The target is the bacterial UPF0311 protein HOC23_19465.

Target sequence: MNLTQEFTLSATLDEPLSIGAGPIGTRVFYDVTGGKIVGDRVNGTLLGGGEWALIGPDGFLRVDVRLQVETHDGAYIYIQYVGLLEMNGAVQGALTNNTGTEYGDQYFFTNPRIETGDERYAWLNTTFFVGEGHILPDRGVEYRVWRPV

Starting minibinder sequence: SDFFSSRGGGNAQVAFMAMMAQIEALPNLSEEEREELVSIAQGILRMALARANADADEKDEDGSERISEAAERFMELLERYQQRR

Structure prediction before any mutation:
Amino acid sequence: MNLTQEFTLSATLDEPLSIGAGPIGTRVFYDVTGGKIVGDRVNGTLLGGGEWALIGPDGFLRVDVRLQVETHDGAYIYIQYVGLLEMNGAVQGALTNNTGTEYGDQYFFTNPRIETGDERYAWLNTTFFVGEGHILPDRGVEYRVWRPV
Amino acid sequence: SDFFSSRGGGNAQVAFMAMMAQIEALPNLSEEEREELVSIAQGILRMALARANADADEKDEDGSERISEAAERFMELLERYQQRR
Repeated sequence: MNLTQEFTLSATLDEPLSIGAGPIGTRVFYDVTGGKIVGDRVNGTLLGGGEWALIGPDGFLRVDVRLQVETHDGAYIYIQYVGLLEMNGAVQGALTNNTGTEYGDQYFFTNPRIETGDERYAWLNTTFFVGEGHILPDRGVEYRVWRPV
Repeated sequence: SDFFSSRGGGNAQVAFMAMMAQIEALPNLSEEEREELVSIAQGILRMALARANADADEKDEDGSERISEAAERFMELLERYQQRR
């Protein structure tokens, strides 16, 4: 199996809302305040969304994200993903210092599912995606997004 | 948003919550070992919040390096305490 990169997705998040320690972990919510997707076949601006993060005692933060995109040519796209973010020293330092990480500094992988009713982008409905992320400063995150071939 | 939302202090709080969750999960941790880890995590958060509230000239590489070194120290101790039997 091979992977072909289709686009990058970058997002900015608002200040986290601490739901706190509950029975399954520590819950944090982030409002998505902006961002973009950039690729050869799809380009657009994030219209908002949310991240319902769960901090586990195992040293991983589990992301759960839903967001909307408007393409440069006026289509609407829905993106949903879950994923695992290793809270290693690099990530902890980046979050604490308001700096970033590079790809591969941490285990950060997602499974984007994408939906649209626009026929120009219908190929997204029938494509499985894999994302790899890294941390950006100022509450940012960026992913490379691939499809299996 | 307000003054605090523009400084990035919230991500330091998320990092702190993750450290506390990891401490809570450690088995067989003595009270003294727990206090040591908690003290490091609290110190990291304190340094980060101080930097988030500081003027630009007060945010320097030495402060960032101290935070990064403390985070590495925390992870080293955490791993050591996880590996013992």

All structures and binding outcomes here are computed predictions, with no experimental measurements behind them.

Trial 1 changes binder arginine 7 and glycine 10 to histidine. Arg7, in a loop, has no stable target contact, while the backbone of Gly10, in helix 1, hydrogen-bonds to target Glu15. Modeling suggests that the binder retains its affinity, and the starting design remains the current lead. His7 stays unengaged, His10 only grazes target Pro16, Leu95 and Thr96, and binder Ala18 gains contact with target Met87. These small additions may offset the lost bond.

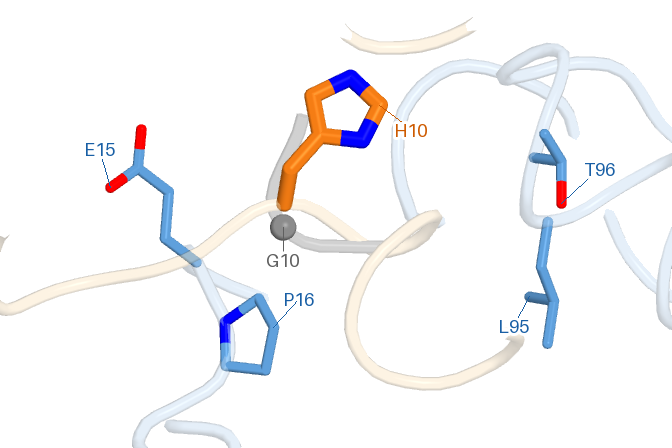
Glycine 10 to histidine is shown with the old residue in gray, the new one in orange, and target Glu15, Pro16, Leu95 and Thr96 in blue. Each close-up shows one of several predicted models, with close polar atoms joined by dashes; the description keeps to bonds found in a majority of the models.

Trial 2 changes alanine 48 to isoleucine in helix 2 and methionine 75 to glutamate in helix 3. The original residues rest against target Thr96 and Asn88, respectively. The variant shows greatly reduced predicted binding and is dropped. It cannot be placed reliably on the target, so no contacts explain the result, though crowding at 48 or the new charge at 75 could contribute.

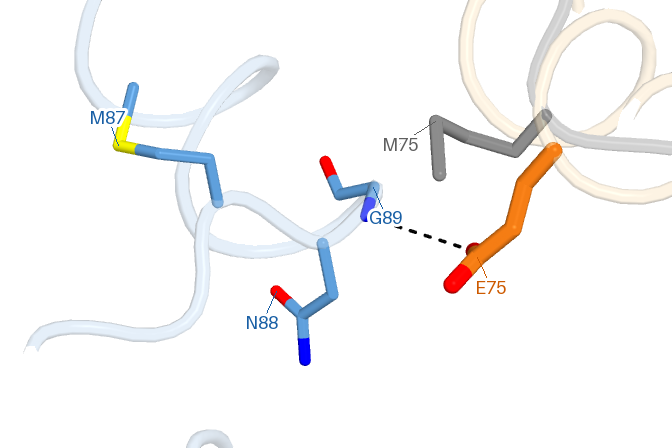
Methionine 75 to glutamate is shown with target Met87, Asn88 and Gly89.

Trial 3 changes alanine 18 to isoleucine and serine 64 to arginine. Ala18, in helix 1, lightly touches target Ile55, Met87 and Gln92, and Ser64, in helix 3, hydrogen-bonds to target Asn97 through both backbone and side chain. Benchmarked against the current lead, the variant ranks lower for predicted binding. Ile18 meets target Ile55, Gly59, Leu61 and Met87, Arg64 loses the side-chain bond, and binder Ala25 leaves target Pro57. The branched isoleucine may push helix 1 out of position.

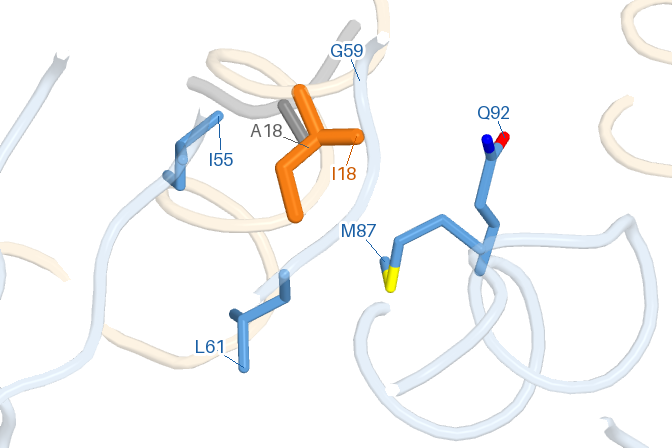
Alanine 18 to isoleucine is shown with target Ile55, Gly59, Leu61, Met87 and Gln92.

Trial 4 changes asparagine 11 to glutamine and glutamine 22 to arginine, both in helix 1. Asn11 lies against target Leu95, and Gln22 against target Gly59. Predicted binding goes up, and this variant becomes the current lead. Gln11 hydrogen-bonds to target Tyr30 and nestles among Tyr30, Leu95 and Arg139, while Arg22 adds contact with target Asp58. Glutamine's extra methylene probably brings its amide within reach of the tyrosine, and arginine may suit the acidic loop, but the trial does not separate these effects.

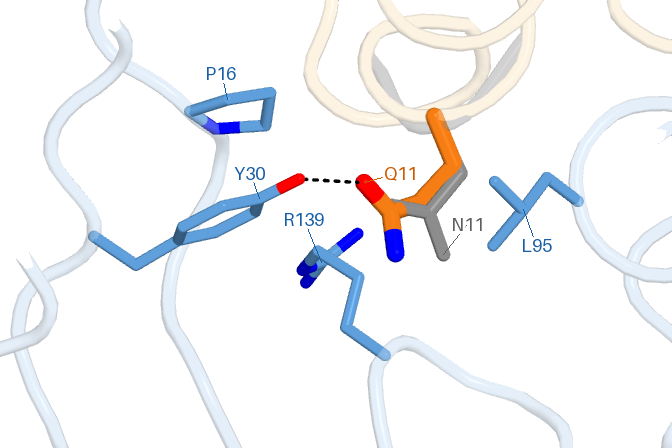
Asparagine 11 to glutamine is shown with target Pro16, Tyr30, Leu95 and Arg139.

Trial 5 changes alanine 18 to serine and alanine 48 to glycine. Ala18 skims target Ile55, Met87 and Gln92, and Ala48 sits against target Thr96. Modeling suggests a large gain in affinity, and both swaps join the current lead. Binder Ser18 contacts target Met87 and hydrogen-bonds to Gln92, while Gly48 scarcely reaches Thr96. Binder Ala15 now meets target Gln92, and binder Glu72 touches target Gly89 and bonds to the Ala90 backbone. A small hydroxyl at 18 and less bulk at 48 may together let the helices settle closer.

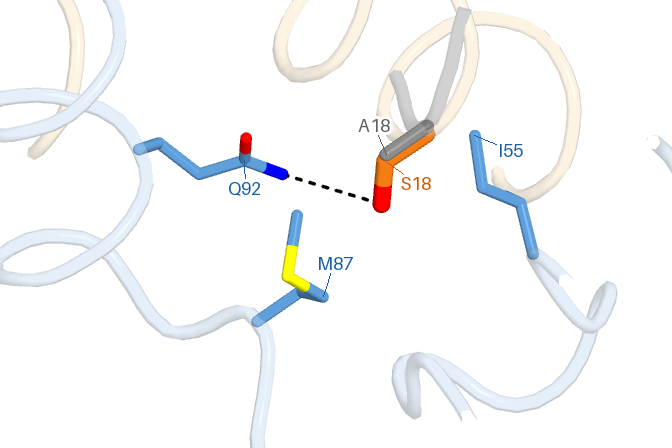
Alanine 18 to serine is shown with target Ile55, Met87 and Gln92.

Trial 6 changes methionine 19 to serine in helix 1 and alanine 71 to valine in helix 3. Both original residues touch target Gln92, Met19 only faintly. The variant shows essentially unchanged predicted binding and is not carried forward. Ser19 hydrogen-bonds to Gln92 and Val71 shifts to target Gly89. Losses elsewhere, including the side-chain bond from binder Ser64 to target Asn97, may cancel any benefit.

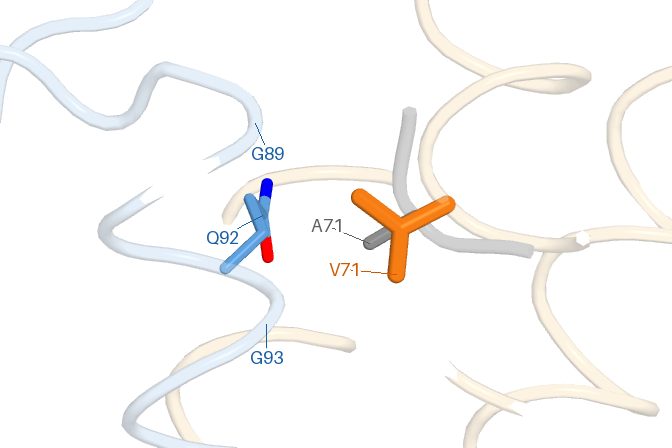
Alanine 71 to valine is shown with target Gly89, Gln92 and Gly93.

Trial 7 changes glycine 9 to arginine and methionine 19 to lysine. Gly9, in a loop, brushes target Glu15, as Met19 does target Gln92. Against the current lead, the variant ranks lower for predicted binding. Lys19 hydrogen-bonds to Gln92, but Arg9 forms no salt bridge with Glu15. Binder Gly8 loses its backbone bond to Glu15 and binder Val14 leaves target Val28, suggesting that the start of helix 1 is displaced.

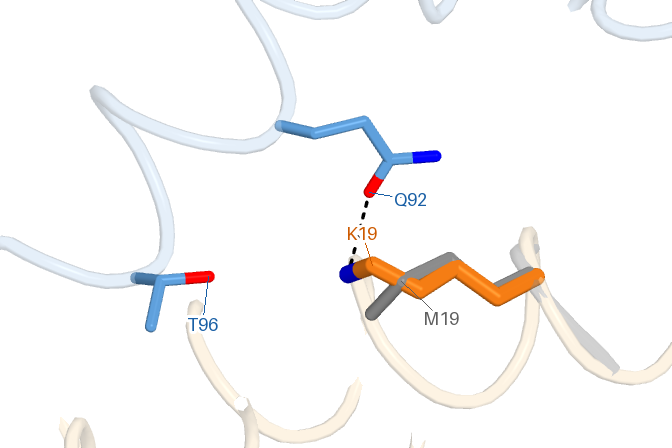
Methionine 19 to lysine is shown with target Gln92 and Thr96.

Trial 8 changes methionine 17 to serine and methionine 75 to alanine. Met17, in helix 1, leans on target Ile55, and Met75 on target Asn88. Predicted binding stays put, and the current lead stands. Ser17 only grazes Ile55, Ala75 only grazes target Gly89, and binder Arg22 leaves target Gly59. Since both methionines can be shortened together, their contacts are probably peripheral.

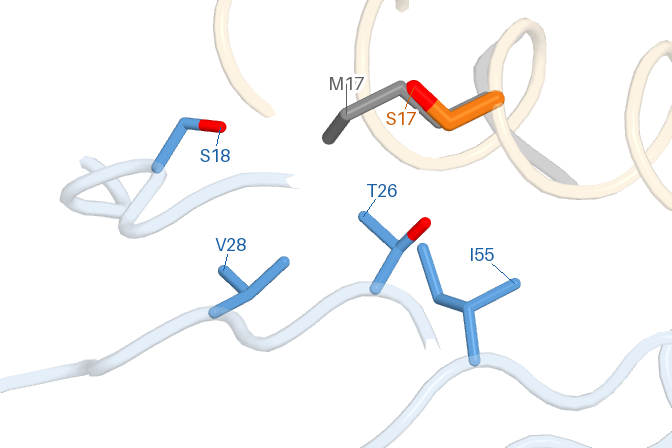
Methionine 17 to serine is shown with the target's Ser18, Thr26, Val28 and Ile55.

Trial 9 changes arginine 51 to lysine and serine 64 to histidine. Arg51, in helix 2, hydrogen-bonds to the backbone of target Asn97, a residue that Ser64 also bonds to. Modeling suggests that affinity is retained, and neither swap is adopted. Lys51 rests against Asn97, while His64 keeps its backbone bond and lies against target Asn97 and Thr99. The added surface contact may compensate for the lost side-chain bonds.

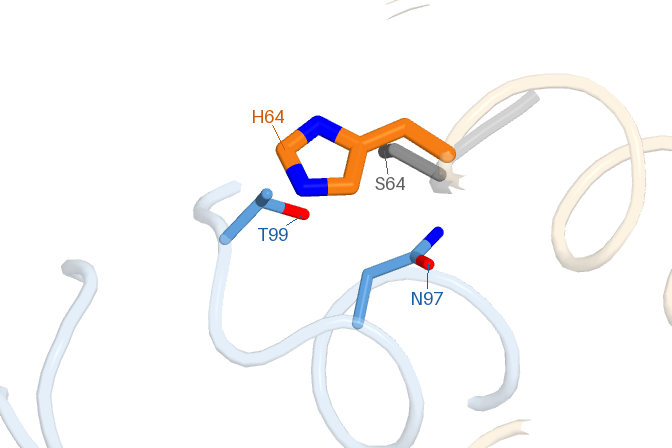
Serine 64 to histidine is shown with target Asn97 and Thr99.

Trial 10 combines serine 64 to histidine with alanine 71 to valine. In the current lead, Ser64 bonds to target Asn97 and Ala71 touches target Gln92. The variant shows about the same predicted binding and is set aside. His64 touches Asn97 without bonding, Val71 meets target Gly89, and binder Glu72 disengages while binder Met19 settles against Gln92. Helix 3 seems to accommodate several roughly equivalent arrangements.

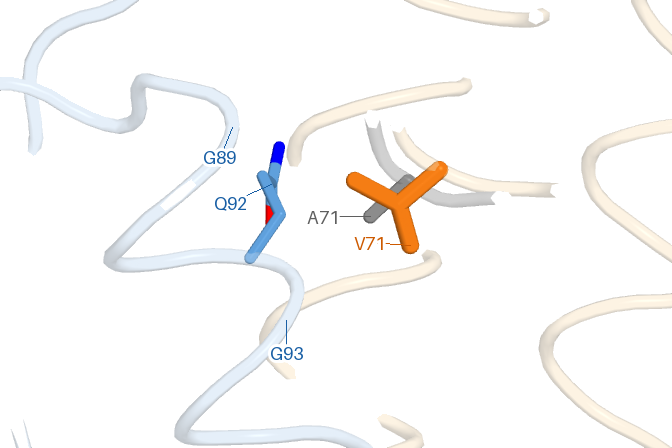
Alanine 71 to valine is shown beside target Gly89, Gln92 and Gly93.

Trial 11 changes alanine 12 to phenylalanine and serine 18 to asparagine, both in helix 1. Ala12 contacts target Thr96, and binder Ser18 engages target Met87 and Gln92. Benchmarked against the current lead, the variant ranks lower for predicted binding. Both positions keep their partners, and Phe12 adds a backbone hydrogen bond with target Leu95. However, binder Gly8, Val14 and Ala71 lose contacts, so the larger side chains may disturb the wider fit.

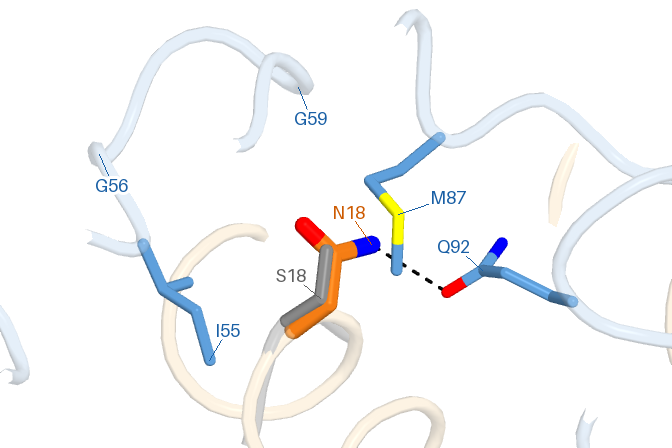
Serine 18 to asparagine is shown with target Ile55, Gly56, Gly59, Met87 and Gln92.

Trial 12 changes glutamine 11 to alanine and isoleucine 67 to serine. Gln11 engages target Tyr30, Leu95 and Arg139, and Ile67, in helix 3, covers target Thr96 and Asn97. Predicted binding goes down sharply. Ala11 reaches only Leu95, Ser67 offers only a hydrogen bond to Asn97, and binder Ala12, Val14 and Arg22 lose contacts. Shortening both side chains probably removes support on either side of the target's Leu95 to Asn97 segment, though their separate shares are unknown.

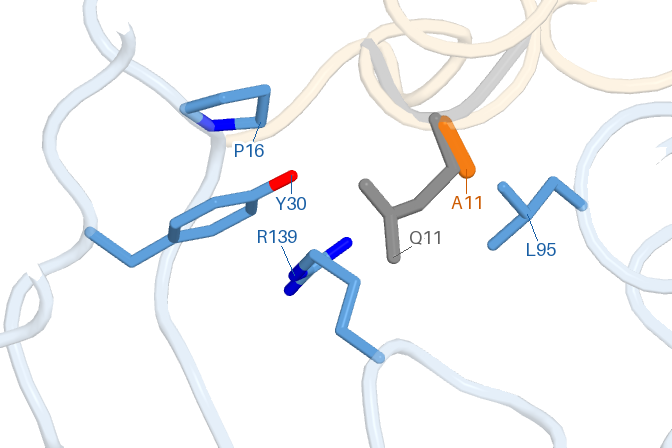
Glutamine 11 to alanine is shown with target Pro16, Tyr30, Leu95 and Arg139.

Trial 13 changes arginine 22 to glutamine and glycine 63 to isoleucine. Arg22 lies along target Asp58 and Gly59, and Gly63, in helix 3, just reaches target Asn97. Modeling suggests that the binder retains its affinity, and the current lead is kept. Gln22 still touches Gly59 and hydrogen-bonds to target Gln92, while Ile63 remains marginal. A positive charge at 22 therefore appears dispensable, which hints that Gln11 matters more in trial 4.

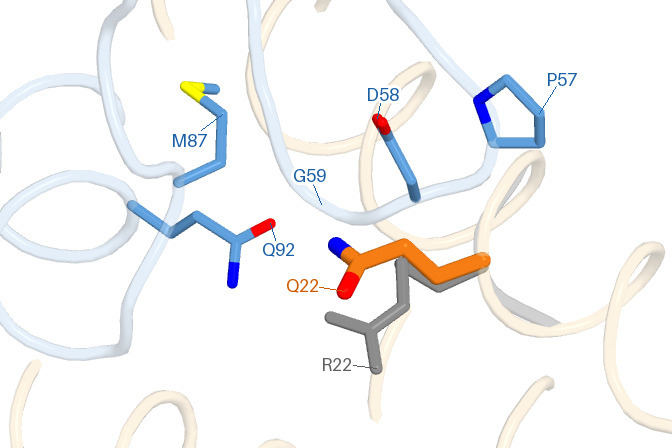
Arginine 22 to glutamine is shown with target Pro57, Asp58, Gly59, Met87 and Gln92.

Trial 14 changes serine 64 to leucine and isoleucine 67 to valine. Ser64 bonds to target Asn97, and Ile67 rests on target Thr96 and Asn97. The variant shows essentially unchanged predicted binding and is not adopted. Leu64 keeps the backbone bond and Val67 keeps both partners, although binder Ser68 and Glu72 lose hydrogen bonds. Nonpolar contact here may count for more than individual side-chain bonds.

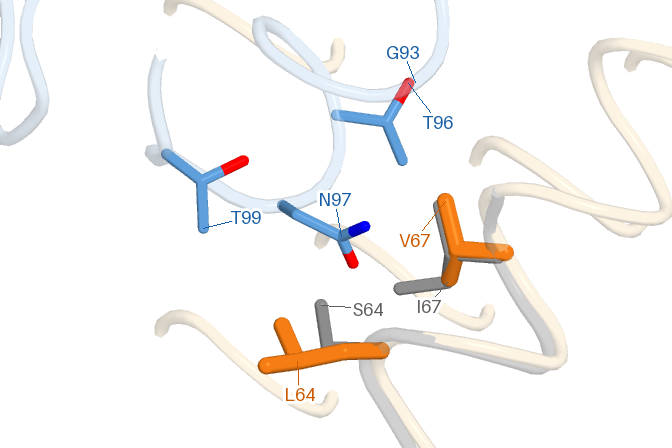
Serine 64 to leucine and isoleucine 67 to valine are shown with target Gly93, Thr96, Asn97 and Thr99.

Trial 15 changes alanine 12 to arginine and arginine 22 to phenylalanine. Ala12 touches target Thr96, and Arg22 touches target Asp58 and Gly59. Compared with the current lead, the variant ranks lower for predicted binding. Arg12 bonds to the Thr96 backbone, and Phe22 trades Asp58 for target Met87. Binder Gly8 loses its bond, and binder Gln11 leaves target Tyr30 while bonding to the backbone of target Arg139. Losing the tyrosine interaction plausibly outweighs the new bonds.

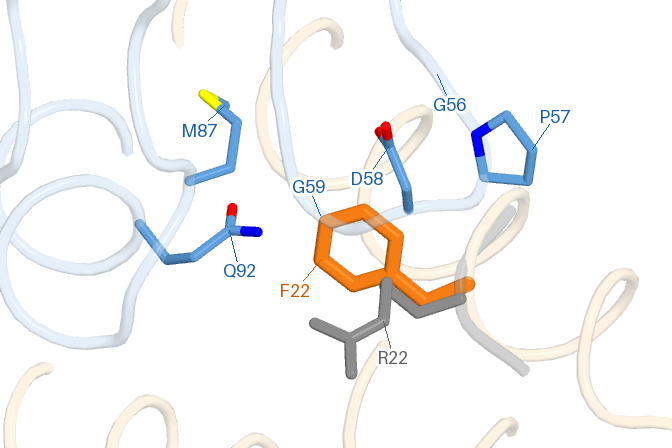
Arginine 22 to phenylalanine is shown with target Gly56, Pro57, Asp58, Gly59, Met87 and Gln92.

Trial 16 changes alanine 15 to isoleucine and arginine 22 to lysine. Ala15, in helix 1, sits against target Gln92 and Leu95, and Arg22 against target Asp58 and Gly59. Predicted binding goes down. Ile15 keeps the same partners, Lys22 retains only Gly59, and binder Gly8, Gln11 and Ala12 lose contacts, although Met19 gains contact. Extra bulk at 15 may lift the preceding turn of helix 1, but the lysine could also contribute.

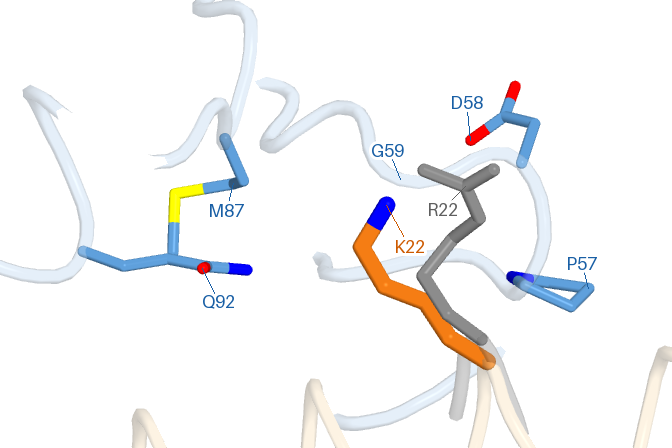
Arginine 22 to lysine is shown with target Pro57, Asp58, Gly59, Met87 and Gln92.

Trial 17 changes valine 14 to isoleucine in helix 1 and glutamate 72 to valine in helix 3. Val14 contacts target Pro16 and Val28, while Glu72 touches target Gly89 and bonds to the Ala90 backbone. Modeling suggests that affinity holds steady, leaving the current lead in place. Ile14 covers the same nonpolar patch, and Val72 keeps only Gly89. Binder Gly8 and Met75 lose contacts, perhaps balanced by a new backbone bond between binder Ala12 and target Leu95.

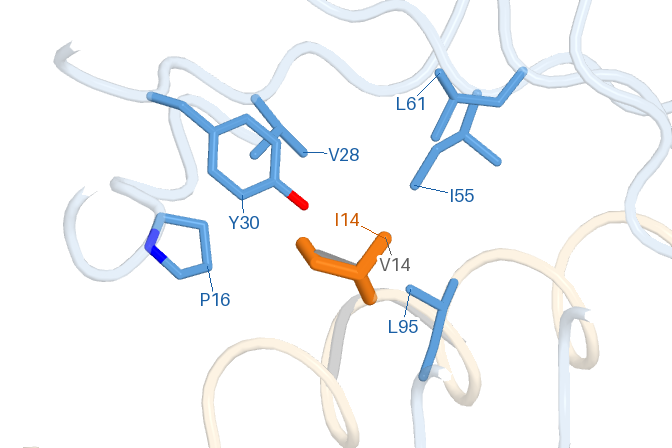
Valine 14 to isoleucine is shown with target Pro16, Val28, Tyr30, Ile55, Leu61 and Leu95.

Trial 18 changes serine 18 to aspartate and arginine 51 to histidine. Binder Ser18 engages target Met87 and Gln92, and Arg51 bonds to the backbone of target Asn97. The variant shows much weaker predicted binding. Both new residues preserve those interactions, and Asp18 also meets target Ile55, but binder Gly8, Gln11 and Val14 lose contacts. A likely cost is burying a carboxylate between the nonpolar Ile55 and Met87, although the histidine's effect is not isolated.

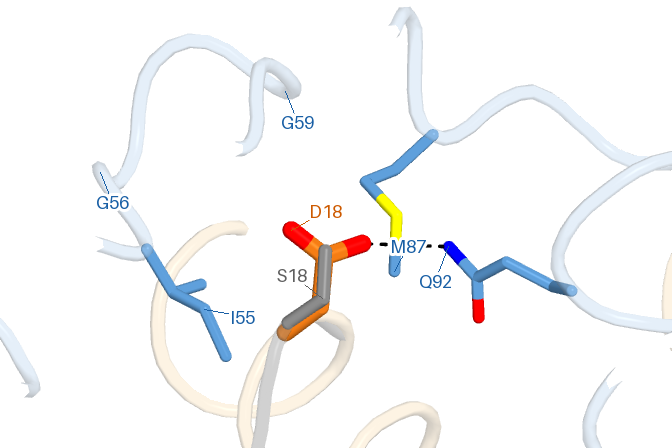
Serine 18 to aspartate is shown with target Ile55, Gly56, Gly59, Met87 and Gln92.

Trial 19 changes alanine 15 to lysine and glutamate 72 to methionine. Ala15 rests against target Gln92 and Leu95, and Glu72 engages target Gly89 and Ala90. Benchmarked against the current lead, the variant ranks far lower for predicted binding. No trustworthy bound arrangement emerges, so its contacts are unknown. Because position 72 tolerates valine, the likelier cause is a long, charged side chain in the tight space at 15.

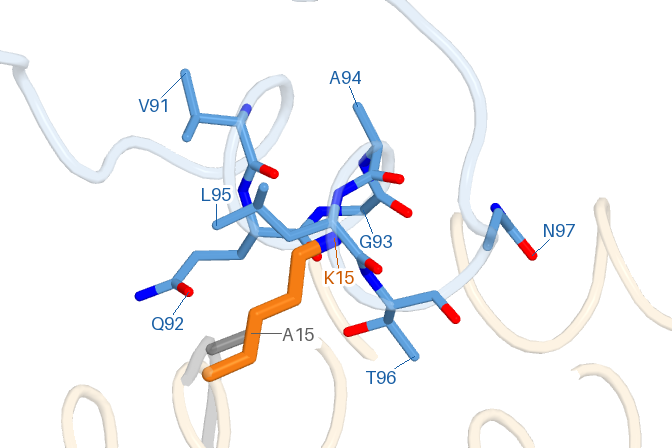
Alanine 15 to lysine is overlaid on the earlier design's pose, with the target segment from Val91 to Asn97.

The best design overall comes from trial 5 and ranks far above the start for predicted binding, with a confidently modeled interface. It carries asparagine 11 to glutamine, alanine 18 to serine, glutamine 22 to arginine and alanine 48 to glycine.

Final sequence: SDFFSSRGGGQAQVAFMSMMARIEALPNLSEEEREELVSIAQGILRMGLARANADADEKDEDGSERISEAAERFMELLERYQQRR

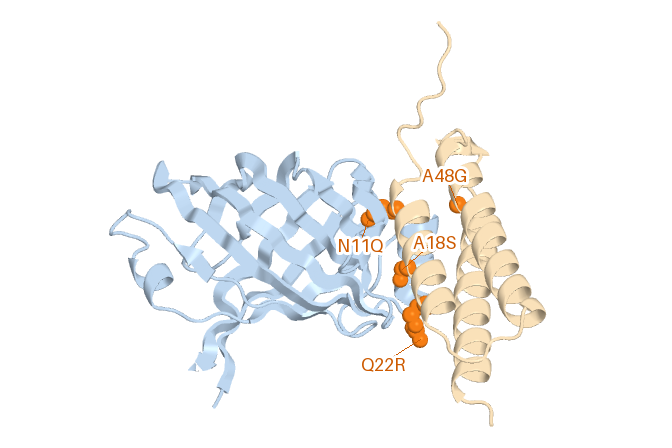
The final complex is shown with the target in pale blue, the binder in pale orange, and the side chains that differ from the start as orange spheres.

The predictions favor a binder that fits closely around the target's Met87 to Asn97 stretch, although every swap comes paired, so preferences at single positions are inferred. Binder helix 1 carries much of the interface. It does best with glutamine at 11 to reach target Tyr30, valine or isoleucine at 14 against target Pro16 and Val28, alanine at 12 and 15, and a small, neutral serine at 18 to bond with target Gln92. Arginine or glutamine serves at 22. On the other helices, the predictions favor glycine at 48 beside target Thr96 and a branched nonpolar residue at 67 over target Thr96 and Asn97, while binder positions 17, 51, 64, 71, 72 and 75 accept some substitution.

The models argue against bulk at binder positions 12, 15, 18 and 48, charge at 15 or 18, and trimming 11 and 67 to alanine and serine. An added hydrogen bond is not expected to help when the side chain that makes it unseats the rest of helix 1.